Side chain choices in a minibinder against the acetyltransferase YpeA

An arginine on a loop of the bacterial acetyltransferase YpeA stood out in an otherwise largely acidic site, offering a binder both its charged side chain and its backbone. A 63-residue minibinder was modelled against this site. Every structure and every effect described here came from computation, and none was measured in the laboratory.

Target sequence: MEKKVDIQYRMAELTDLEEITALVRQAALEMSCRGIDQWDELYPIREDFEQDIRRGQMTVGTLAGRAAVIYTINGACDPEYEGAAWKYPDKSCCILHRLCVNPLFQNRGIARQTMEHLERENAAKGVEAIRLDVFSRNPSALKLYRNCGFEKVGTVRWRKGLFYLMEKYLTNQ

Starting binder sequence: GMTLEERLEKRLREVKEENRIFKRFLYLLANEPTEEDWAQIRKYEREIAILEEKLKEVREANQ

Predicted starting complex, target first:
């Protein structure tokens, strides 16, 4: 019998904003301690989360009354996405942003369980593909997305370095 | 019309959004932000702080 963590997923609300901001800041600090300087004082910031929440685009997963994971799903992407060799250019897609597991709950399979959740939820809405970017020097994130069946379809160089553009088709034929 | 509180809240949201967009832009550039870029961020942040202080005063007066 496979055990899953009992995470309750819901839309984030403005009353969650302080907890979410603190969660992401702690995660960024822990990544930086491992030499992964992906997130910093320019991005992501409190106002990014506030906008996501106000637009109804951020999900929070709670465990024992605490925020355990957050992510944002929308149609917004940076211009460099237009240059990728997307395998499903004519399919409906969404963009995954800012997936972050609370460091207090790390190493419990929460990121993988959350990916399964968001894939099912978006497939039920008719979304046929999910796209994202991932920092090439973040090995845990790369492993997560590859194990979830995402494929690299491009690269982009931003200030922090090389990022991979990845895509997963949600419908099996 | 809009109350003073409503006008301050609107301006605060506008300045925060401008700062967010500018920081995102700088995050994506190939090069590090210049001193001029940081000066612009500090200008946004000073305006935000002033608006937040003024809004606090207005809300306390309306208590």
């Amino acid at each position: 019998m496979e055990k899953k963590v009992d995470i309750q997923y819901r839309m984030a609300e403005l009353t969650d904003l302080e907890e979410i901001t603190a969660l992401v800041r702690q995660a960024a600090l822990e990544m930086s301690c491992r030499g992964i300087d992906q997130w910093d004082e320019l991005y992501p910031i409190r106002e990014d989360f506030e906008q996501d929440i106000r637009r109804g685009q951020m999900t929070v997963g709670t465990l024992a009354g605490r925020a355990a994971v957050i992510y944002t799903i929308n149609g917004a992407c940076d211009p460099e996405y237009e240059g990728a060799a997307w395998k499903y250019p004519d399919k409906s897609c969404c963009i995954l942003h800012r997936l972050c597991v609370n460091p207090l709950f790390q190493n419990r399979g929460i990121a993988r369980q959350t990916m399964e959740h968001l894939e099912r939820e978006n497939a039920a809405k008719g979304v046929e593909a999910i796209r994202l970017d991932v920092f090439s020097r973040n090995p845990s994130a790369l492993k997560l997305y590859r194990n979830c069946g995402f494929e690299k379809v491009g690269t982009v160089r931003w200030r922090k370095g090389l990022f991979y553009l990845m895509e997963k088709y949600l419908t099996n034929q | 019309g809009m109350t003073l509180e409503e006008r301050l809240e609107k301006r605060l949201r506008e300045v925060k959004e401008e700062n967010r967009i500018f920081k995102r832009f700088l995050y994506l550039l190939a090069n590090e932000p210049t001193e001029e870029d940081w000066a612009q961020i500090r200008k946004y942040e000073r305006e935000i702080a002033i608006l937040e202080e003024k809004l606090k005063e207005v809300r306390e007066a309306n208590q």

That arginine was the target's Arg159. The binder laid its first helix across the site, from a target helix bearing Glu47, Asp48 and Gln51 to loops bearing Leu42, Tyr43 and Asp78. The binder's following loop reached Arg159, and Trp38 in its second helix rested on the target's Glu41 and Leu42. Each mutant was made from, and compared with, the working design, meaning the best binder up to that point.

The first mutant was R20T/Y27Q, in the binder's first helix. Arg20 had lain against the target's Ile45 and Glu47, with a salt bridge to Asp48 and a hydrogen bond to Gln51. Tyr27 had sat among the target's Asp40, Leu42, Tyr43 and Lys160, hydrogen bonding to the backbone of Gln38. The mutant was predicted to bind far more loosely, and could not be placed reliably on the target. The smaller polar side chains probably could not replace so much contact, though the loss could not be assigned to either alone.

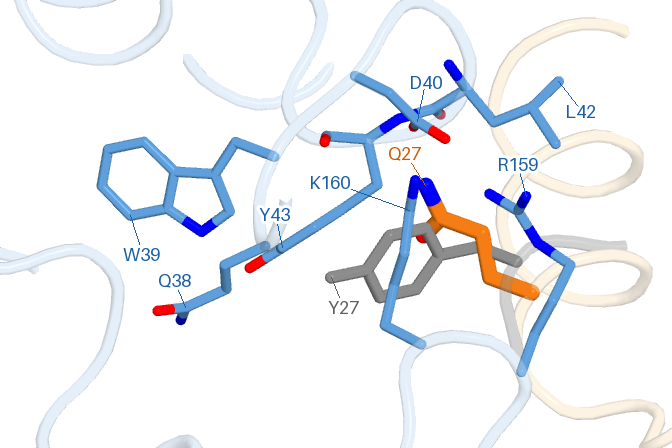
Y27Q laid onto the earlier pose, with the old side chain gray, the new one orange, and target residues including Gln38, Leu42 and Tyr43 blue. Each close-up shows one of several predicted models, with close polar atoms joined by dashes; the description keeps to bonds found in a majority of the models.

R24K changed a first-helix arginine that lay on the target's Tyr43 and formed a salt bridge with Asp78. With this mutation in the sequence, computed affinity was about unchanged, and Arg24 stayed. Lysine kept both interactions, although it came near the like charge of the target's Arg98, and the binder's Tyr27 gained a backbone hydrogen bond to Arg159. Either positive side chain apparently suited Asp78.

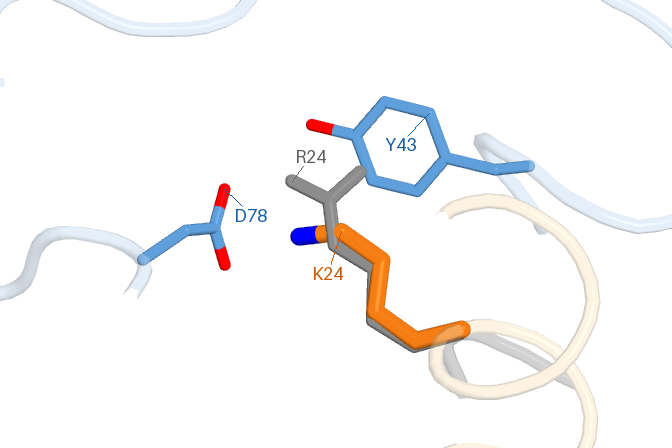
R24K beside the target's Tyr43 and Asp78.

L26D replaced a first-helix leucine that only grazed the target's Leu42 and Arg159. The predicted effect was much weaker binding, and no dependable arrangement of the complex emerged. Leucine's sparse contacts did not explain this. Aspartate is a poor helix former and may have disturbed the binder itself, or its charge may have been unwelcome near the target's acidic loop.

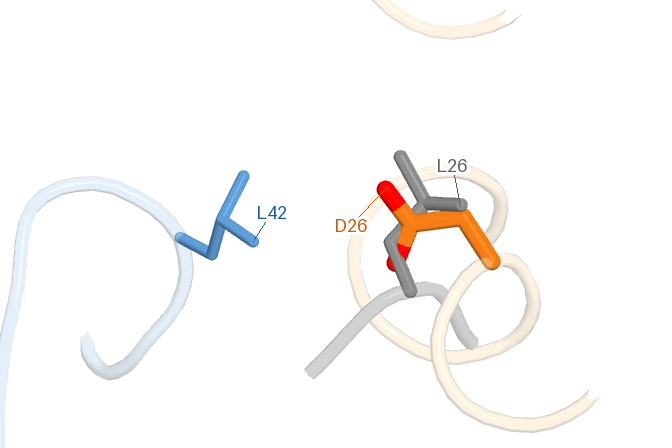
L26D laid onto the earlier pose, near the target's Leu42.

L28K altered the end of the first helix, where leucine rested on the target's Asp78 and Trp158. Given this mutation, the binder was expected to bind about as well as before, so Leu28 remained. Lysine touched the same residues and added a salt bridge to Asp78, while the binder's Tyr27 gained a backbone hydrogen bond to Arg159. Lysine's long hydrocarbon stem probably stood in for leucine, and a surface salt bridge often gains little because both charges must give up water.

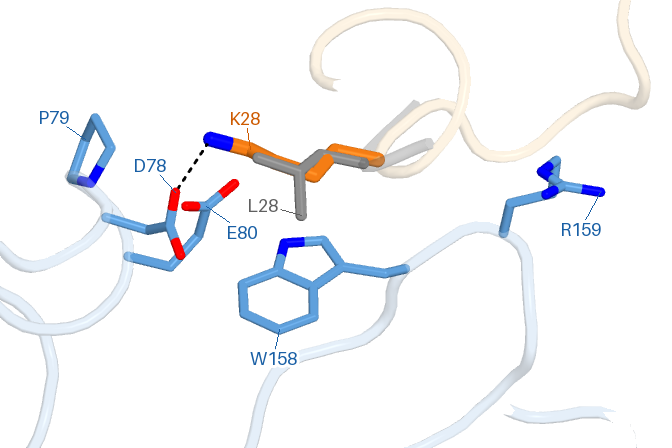
L28K with the target's Asp78, Trp158 and Arg159.

K16H/Y27W changed a first-helix lysine lying against the target's Glu47, along with the tyrosine seated by the target's Leu42 and Tyr43. This mutant was modelled as binding far more loosely, with no trustworthy position on the target. Tryptophan may have been too bulky for the tyrosine's place, and histidine would have given up most of the positive charge near Glu47. Either could have been responsible.

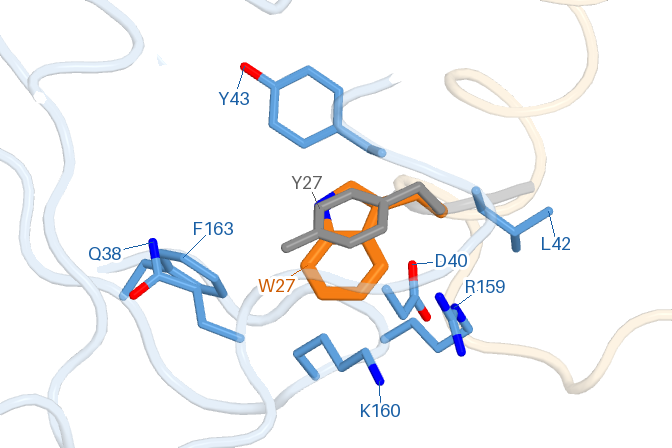
Y27W laid onto the earlier pose, among the target's Gln38, Leu42, Tyr43 and Lys160.

R7K lay early in the first helix, where arginine had no lasting contact with the target. Once it was in the sequence, predicted affinity was essentially unchanged, and it was not kept. Lysine made no lasting contact either, as was reasonable for a conservative swap away from the interface.

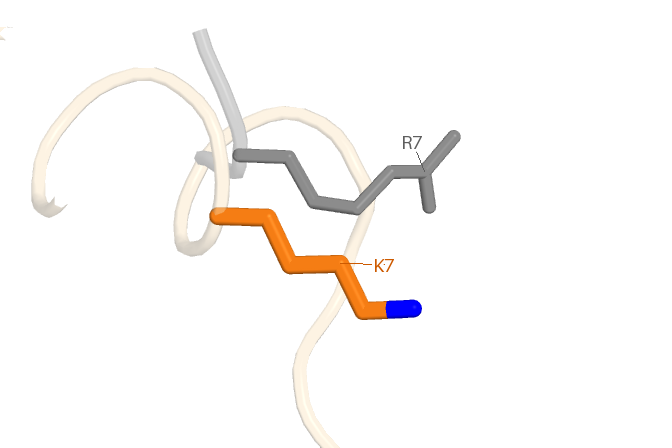
R7K, with no target residue near enough to be drawn.

K23Y replaced a first-helix lysine that leaned on the target's Leu42 and Ile45. The computed effect was binding neither clearly stronger nor weaker, and the working design stood. Tyrosine covered the same hydrophobic residues. Elsewhere, the binder's Tyr27 backbone bonded to Arg159 and its Pro33 reached Leu42, but its Arg20 left Ile45. The ring seemed to offer no net advantage over lysine's stem.

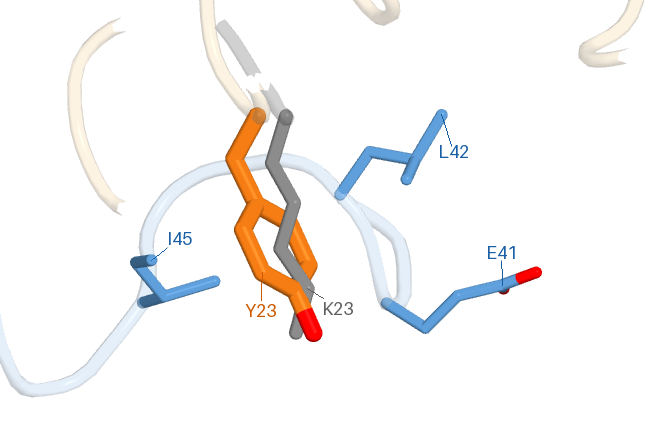
K23Y next to the target's Glu41, Leu42 and Ile45.

R13L/L29R changed a first-helix arginine without persistent target contact and a loop leucine whose backbone hydrogen bonded to that of the target's Arg159. Given this pair, the binder was predicted to bind far better, and the mutant became the working design. Leu13 settled against the target's Arg54. Arg29 only brushed Arg159, but the backbones of the binder's Leu26, Tyr27 and Leu28 now all hydrogen bonded to that residue. Removing a positive charge near Arg54 may have helped, as may the closer backbone fit around Arg159. Neither mutation was tested alone.

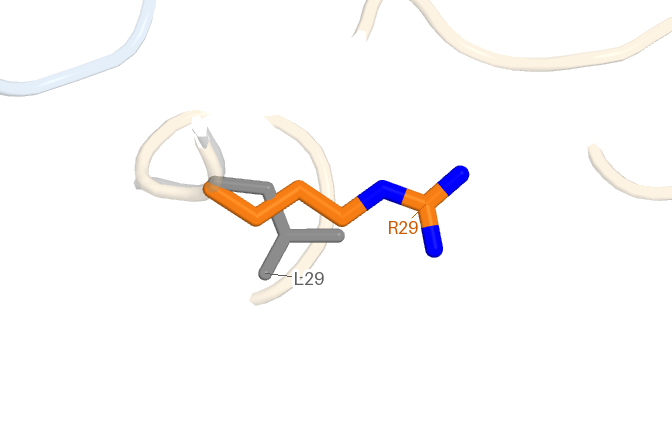
L29R, with no target residue close enough to appear.

Y27F/E32W removed the hydroxyl of Tyr27, the residue bonded to the target's Gln38 backbone, and replaced a loop glutamate that formed a salt bridge with the target's Arg159. The mutant was predicted to bind far more loosely than the new working design. It sat differently on the target: Phe27 met Ile45 and Phe49 and bonded through its backbone to Arg98, while Trp32 met Val24, Phe49 and Cys100. Trading polar interactions for hydrophobic surface probably removed what specified the original orientation.

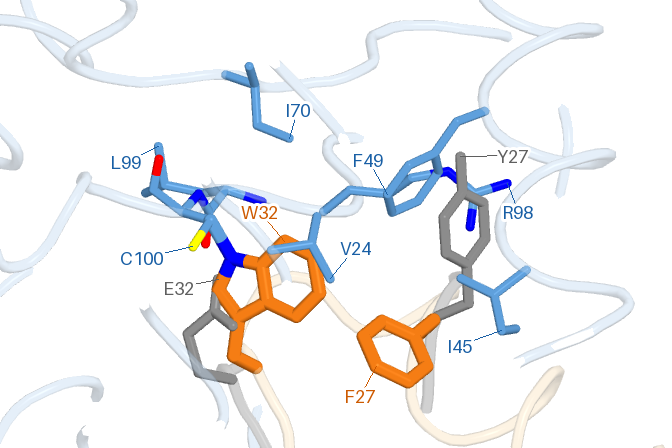
Y27F/E32W with the old binder laid onto the new pose, near the target's Val24, Ile45, Phe49, Arg98 and Cys100.

R20W/L26G replaced the arginine paired with the target's Asp48 and the leucine whose backbone now bonded to Arg159. With both mutations present, expected affinity was far lower, and the binder's placement was uncertain. Tryptophan could not supply a positive charge to the acidic target helix, and flexible glycine may have loosened the binder's own helix.

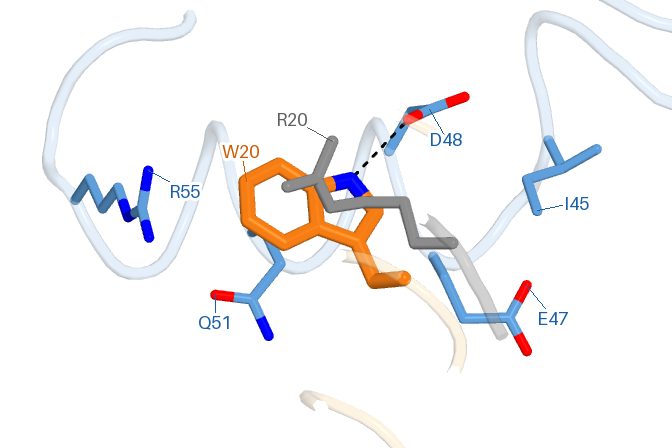
R20W facing the target's Ile45, Glu47, Asp48 and Gln51.

L26F/L28H changed two leucines whose backbones bonded to the target's Arg159, with Leu28 also resting on Asp78 and Trp158. The modelled effect was much weaker binding. Phe26 kept its backbone bond. His28 still touched Asp78 and Trp158 and hydrogen bonded to Asp78, but lost the bond to Arg159. The binder's Lys23 gained a bond to the Glu41 backbone, yet its Tyr27 left Asp40 and Leu42, its Leu13 left Arg54, and its Arg24 approached the target's Arg98. The new rings seemed to unsettle the fit along the helix.

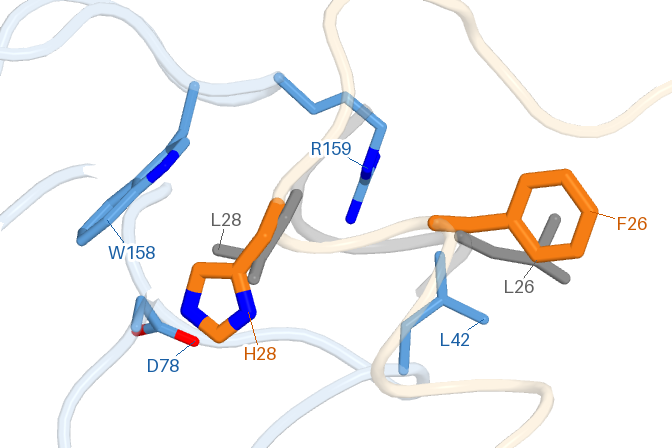
L26F/L28H with the target's Leu42, Asp78, Trp158 and Arg159.

K23A shortened the lysine lying on the target's Leu42 and Ile45. Given this mutation, the binder was expected to bind better, and it joined R13L/L29R in the working design. Alanine touched only Leu42. The binder's Lys16 gained contact with Glu50, while its Arg20 lost the salt bridge to Asp48, so the contacts alone did not explain the gain. Since tyrosine here had made no real difference, a small, helix-favoring residue may have let the helix sit more comfortably than either large one.

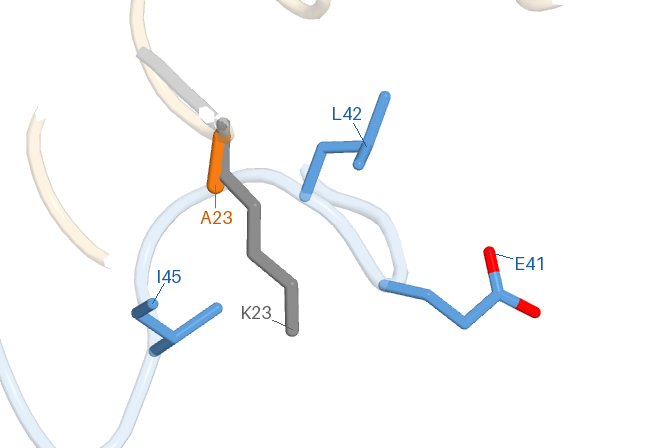
K23A beside the target's Glu41, Leu42 and Ile45.

E18Q/A30K altered a first-helix glutamate with no regular target contact and a loop alanine that skimmed the target's Arg159. The mutant was predicted to bind much like the working design and was not carried forward. Gln18 remained out of steady contact and Lys30 still only skimmed Arg159, suggesting that these charges were too peripheral to matter much.

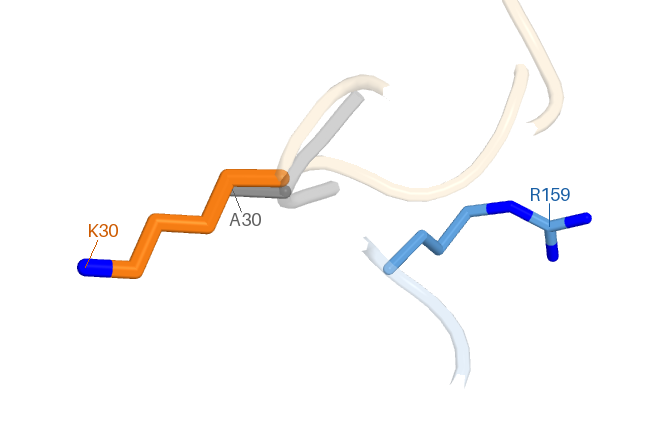
A30K near the target's Arg159.

Y27Q/E32W replaced the tyrosine nestled among the target's Asp40, Leu42, Tyr43 and Lys160, and the glutamate paired with Arg159. Once these were in the sequence, computed affinity was far lower. The binder shifted. Gln27 touched Tyr43 and hydrogen bonded to Arg159 but lacked the tyrosine's other contacts, Trp32 lay on Arg159 without a salt bridge, and the binder's Leu28 lost its backbone bond there. The new contacts apparently could not make up for losing both ring and charge.

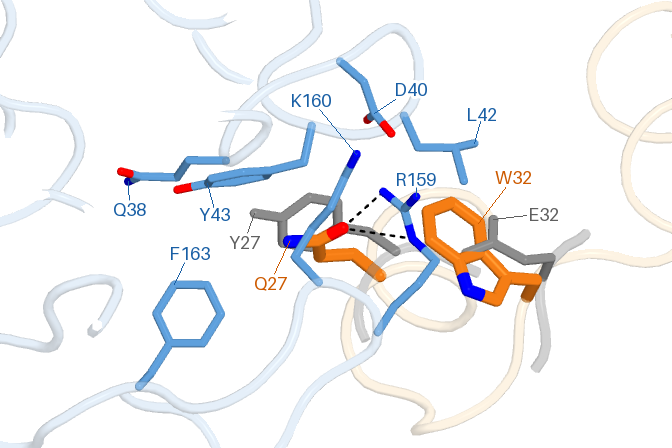
Y27Q/E32W among the target's Leu42, Tyr43, Arg159 and Lys160.

R24M changed the arginine that lay on the target's Tyr43 and paired with Asp78. The predicted effect was far weaker binding, with no convincing placement on the target. Methionine is long and flexible like lysine, which had been tolerated here, so the missing positive charge was the likeliest cause.

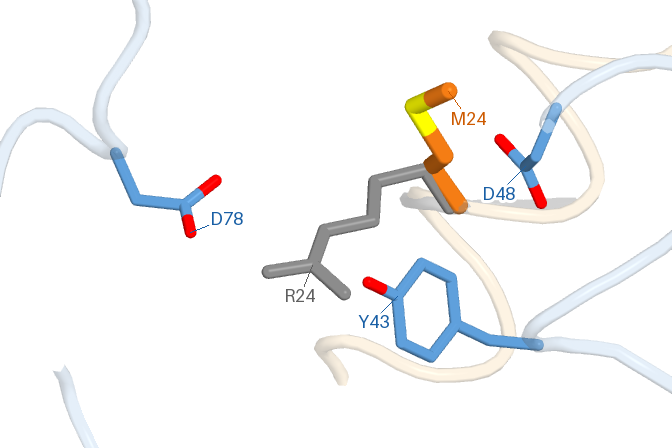
R24M laid onto the earlier pose, with the target's Tyr43, Asp48 and Asp78.

N19R/R24Y changed that same partner of Tyr43 and Asp78, together with a first-helix asparagine that scarcely reached the target's Ile45 and Glu47. Given these mutations, the binder was expected to bind worse. Arg19 formed a salt bridge with Glu47, and the binder's Arg20 regained its bridge to Asp48. Tyr24 lay against Tyr43 and Asp78 and hydrogen bonded to the latter. A neutral hydrogen bond may have only partly replaced the charge pair, with the bridges elsewhere failing to cover the difference.

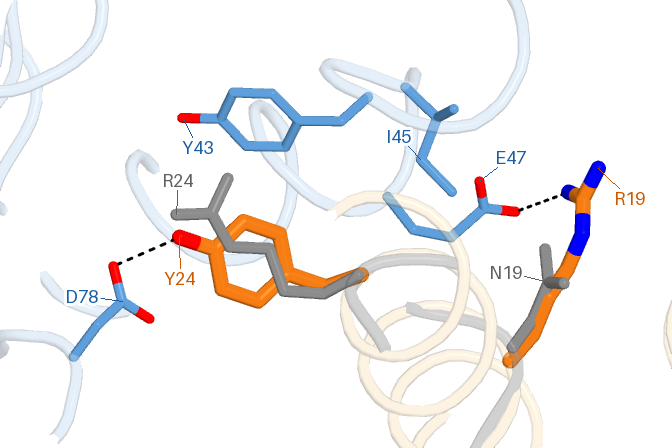
N19R/R24Y with the target's Tyr43, Ile45, Glu47 and Asp78.

R20V/L28E replaced the arginine that lay along the target's Glu47 and Asp48 and bonded to Gln51, and the leucine that rested on Trp158 with its backbone bonded to Arg159. The mutant was modelled as binding far more loosely, and no reliable complex was found. Valine is short and poorly suited to helices, while glutamate probably brought a like charge near the target's Asp78. Their separate effects remained unknown.

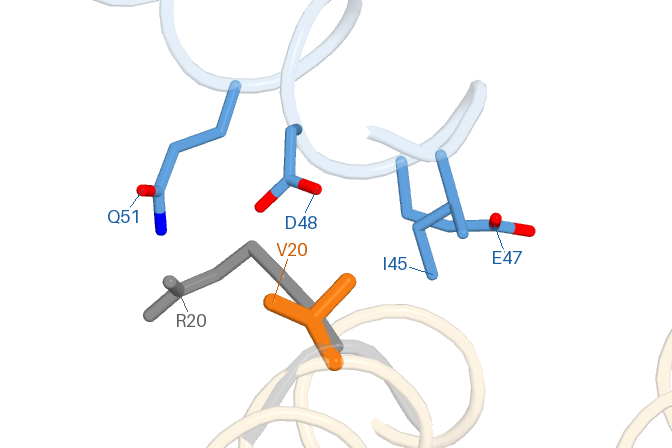
R20V laid onto the earlier pose, facing the target's Ile45, Glu47, Asp48 and Gln51.

The best design overall carried R13L/K23A/L29R. It had a confidently modelled interface and was predicted to bind far better than the starting binder.

Final binder sequence: GMTLEERLEKRLLEVKEENRIFARFLYLRANEPTEEDWAQIRKYEREIAILEEKLKEVREANQ

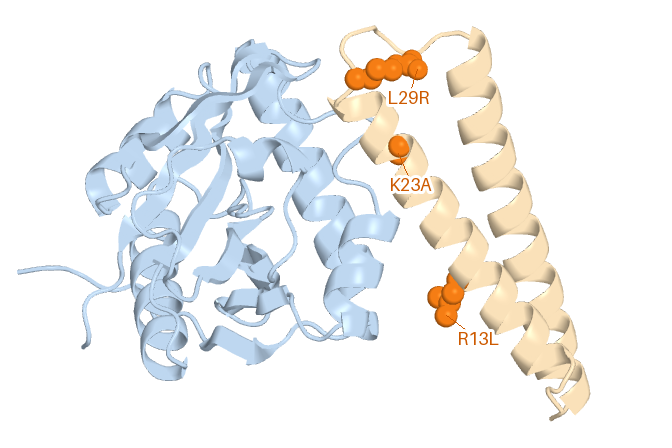
The whole final complex, with the target pale blue, the binder pale orange, and the side chains changed by R13L/K23A/L29R as orange spheres.

Taken together, the predictions favored a binder with a positive side chain at position 24, either arginine or lysine, lying on the target's Tyr43 and paired with Asp78. They also favored keeping Tyr27 among the target's Gln38, Asp40, Leu42, Tyr43 and Lys160, Arg20 against the acidic target helix, and Glu32 opposite Arg159, although these binder residues were only ever changed in double mutants. The backbone of binder positions 26 to 28 held Arg159, with leucine favored at 26 and a side chain with a hydrocarbon stretch, leucine or lysine, at 28 against Trp158. Alanine was preferred at 23 over the target's Leu42, and Leu13 against Arg54 was favored in combination with Arg29. The binder's Lys16, Glu17, Trp38 and Ile41 completed the interface, but their individual worth was untested.

The predictions argued against removing the charge at 24 or placing aspartate at 26, and against every combination that replaced Arg20, Tyr27 or Glu32 or put rings at both 26 and 28. Extra salt bridges did not by themselves signal better predicted binding, and changes at the outlying positions 7, 18 and 30 made little difference.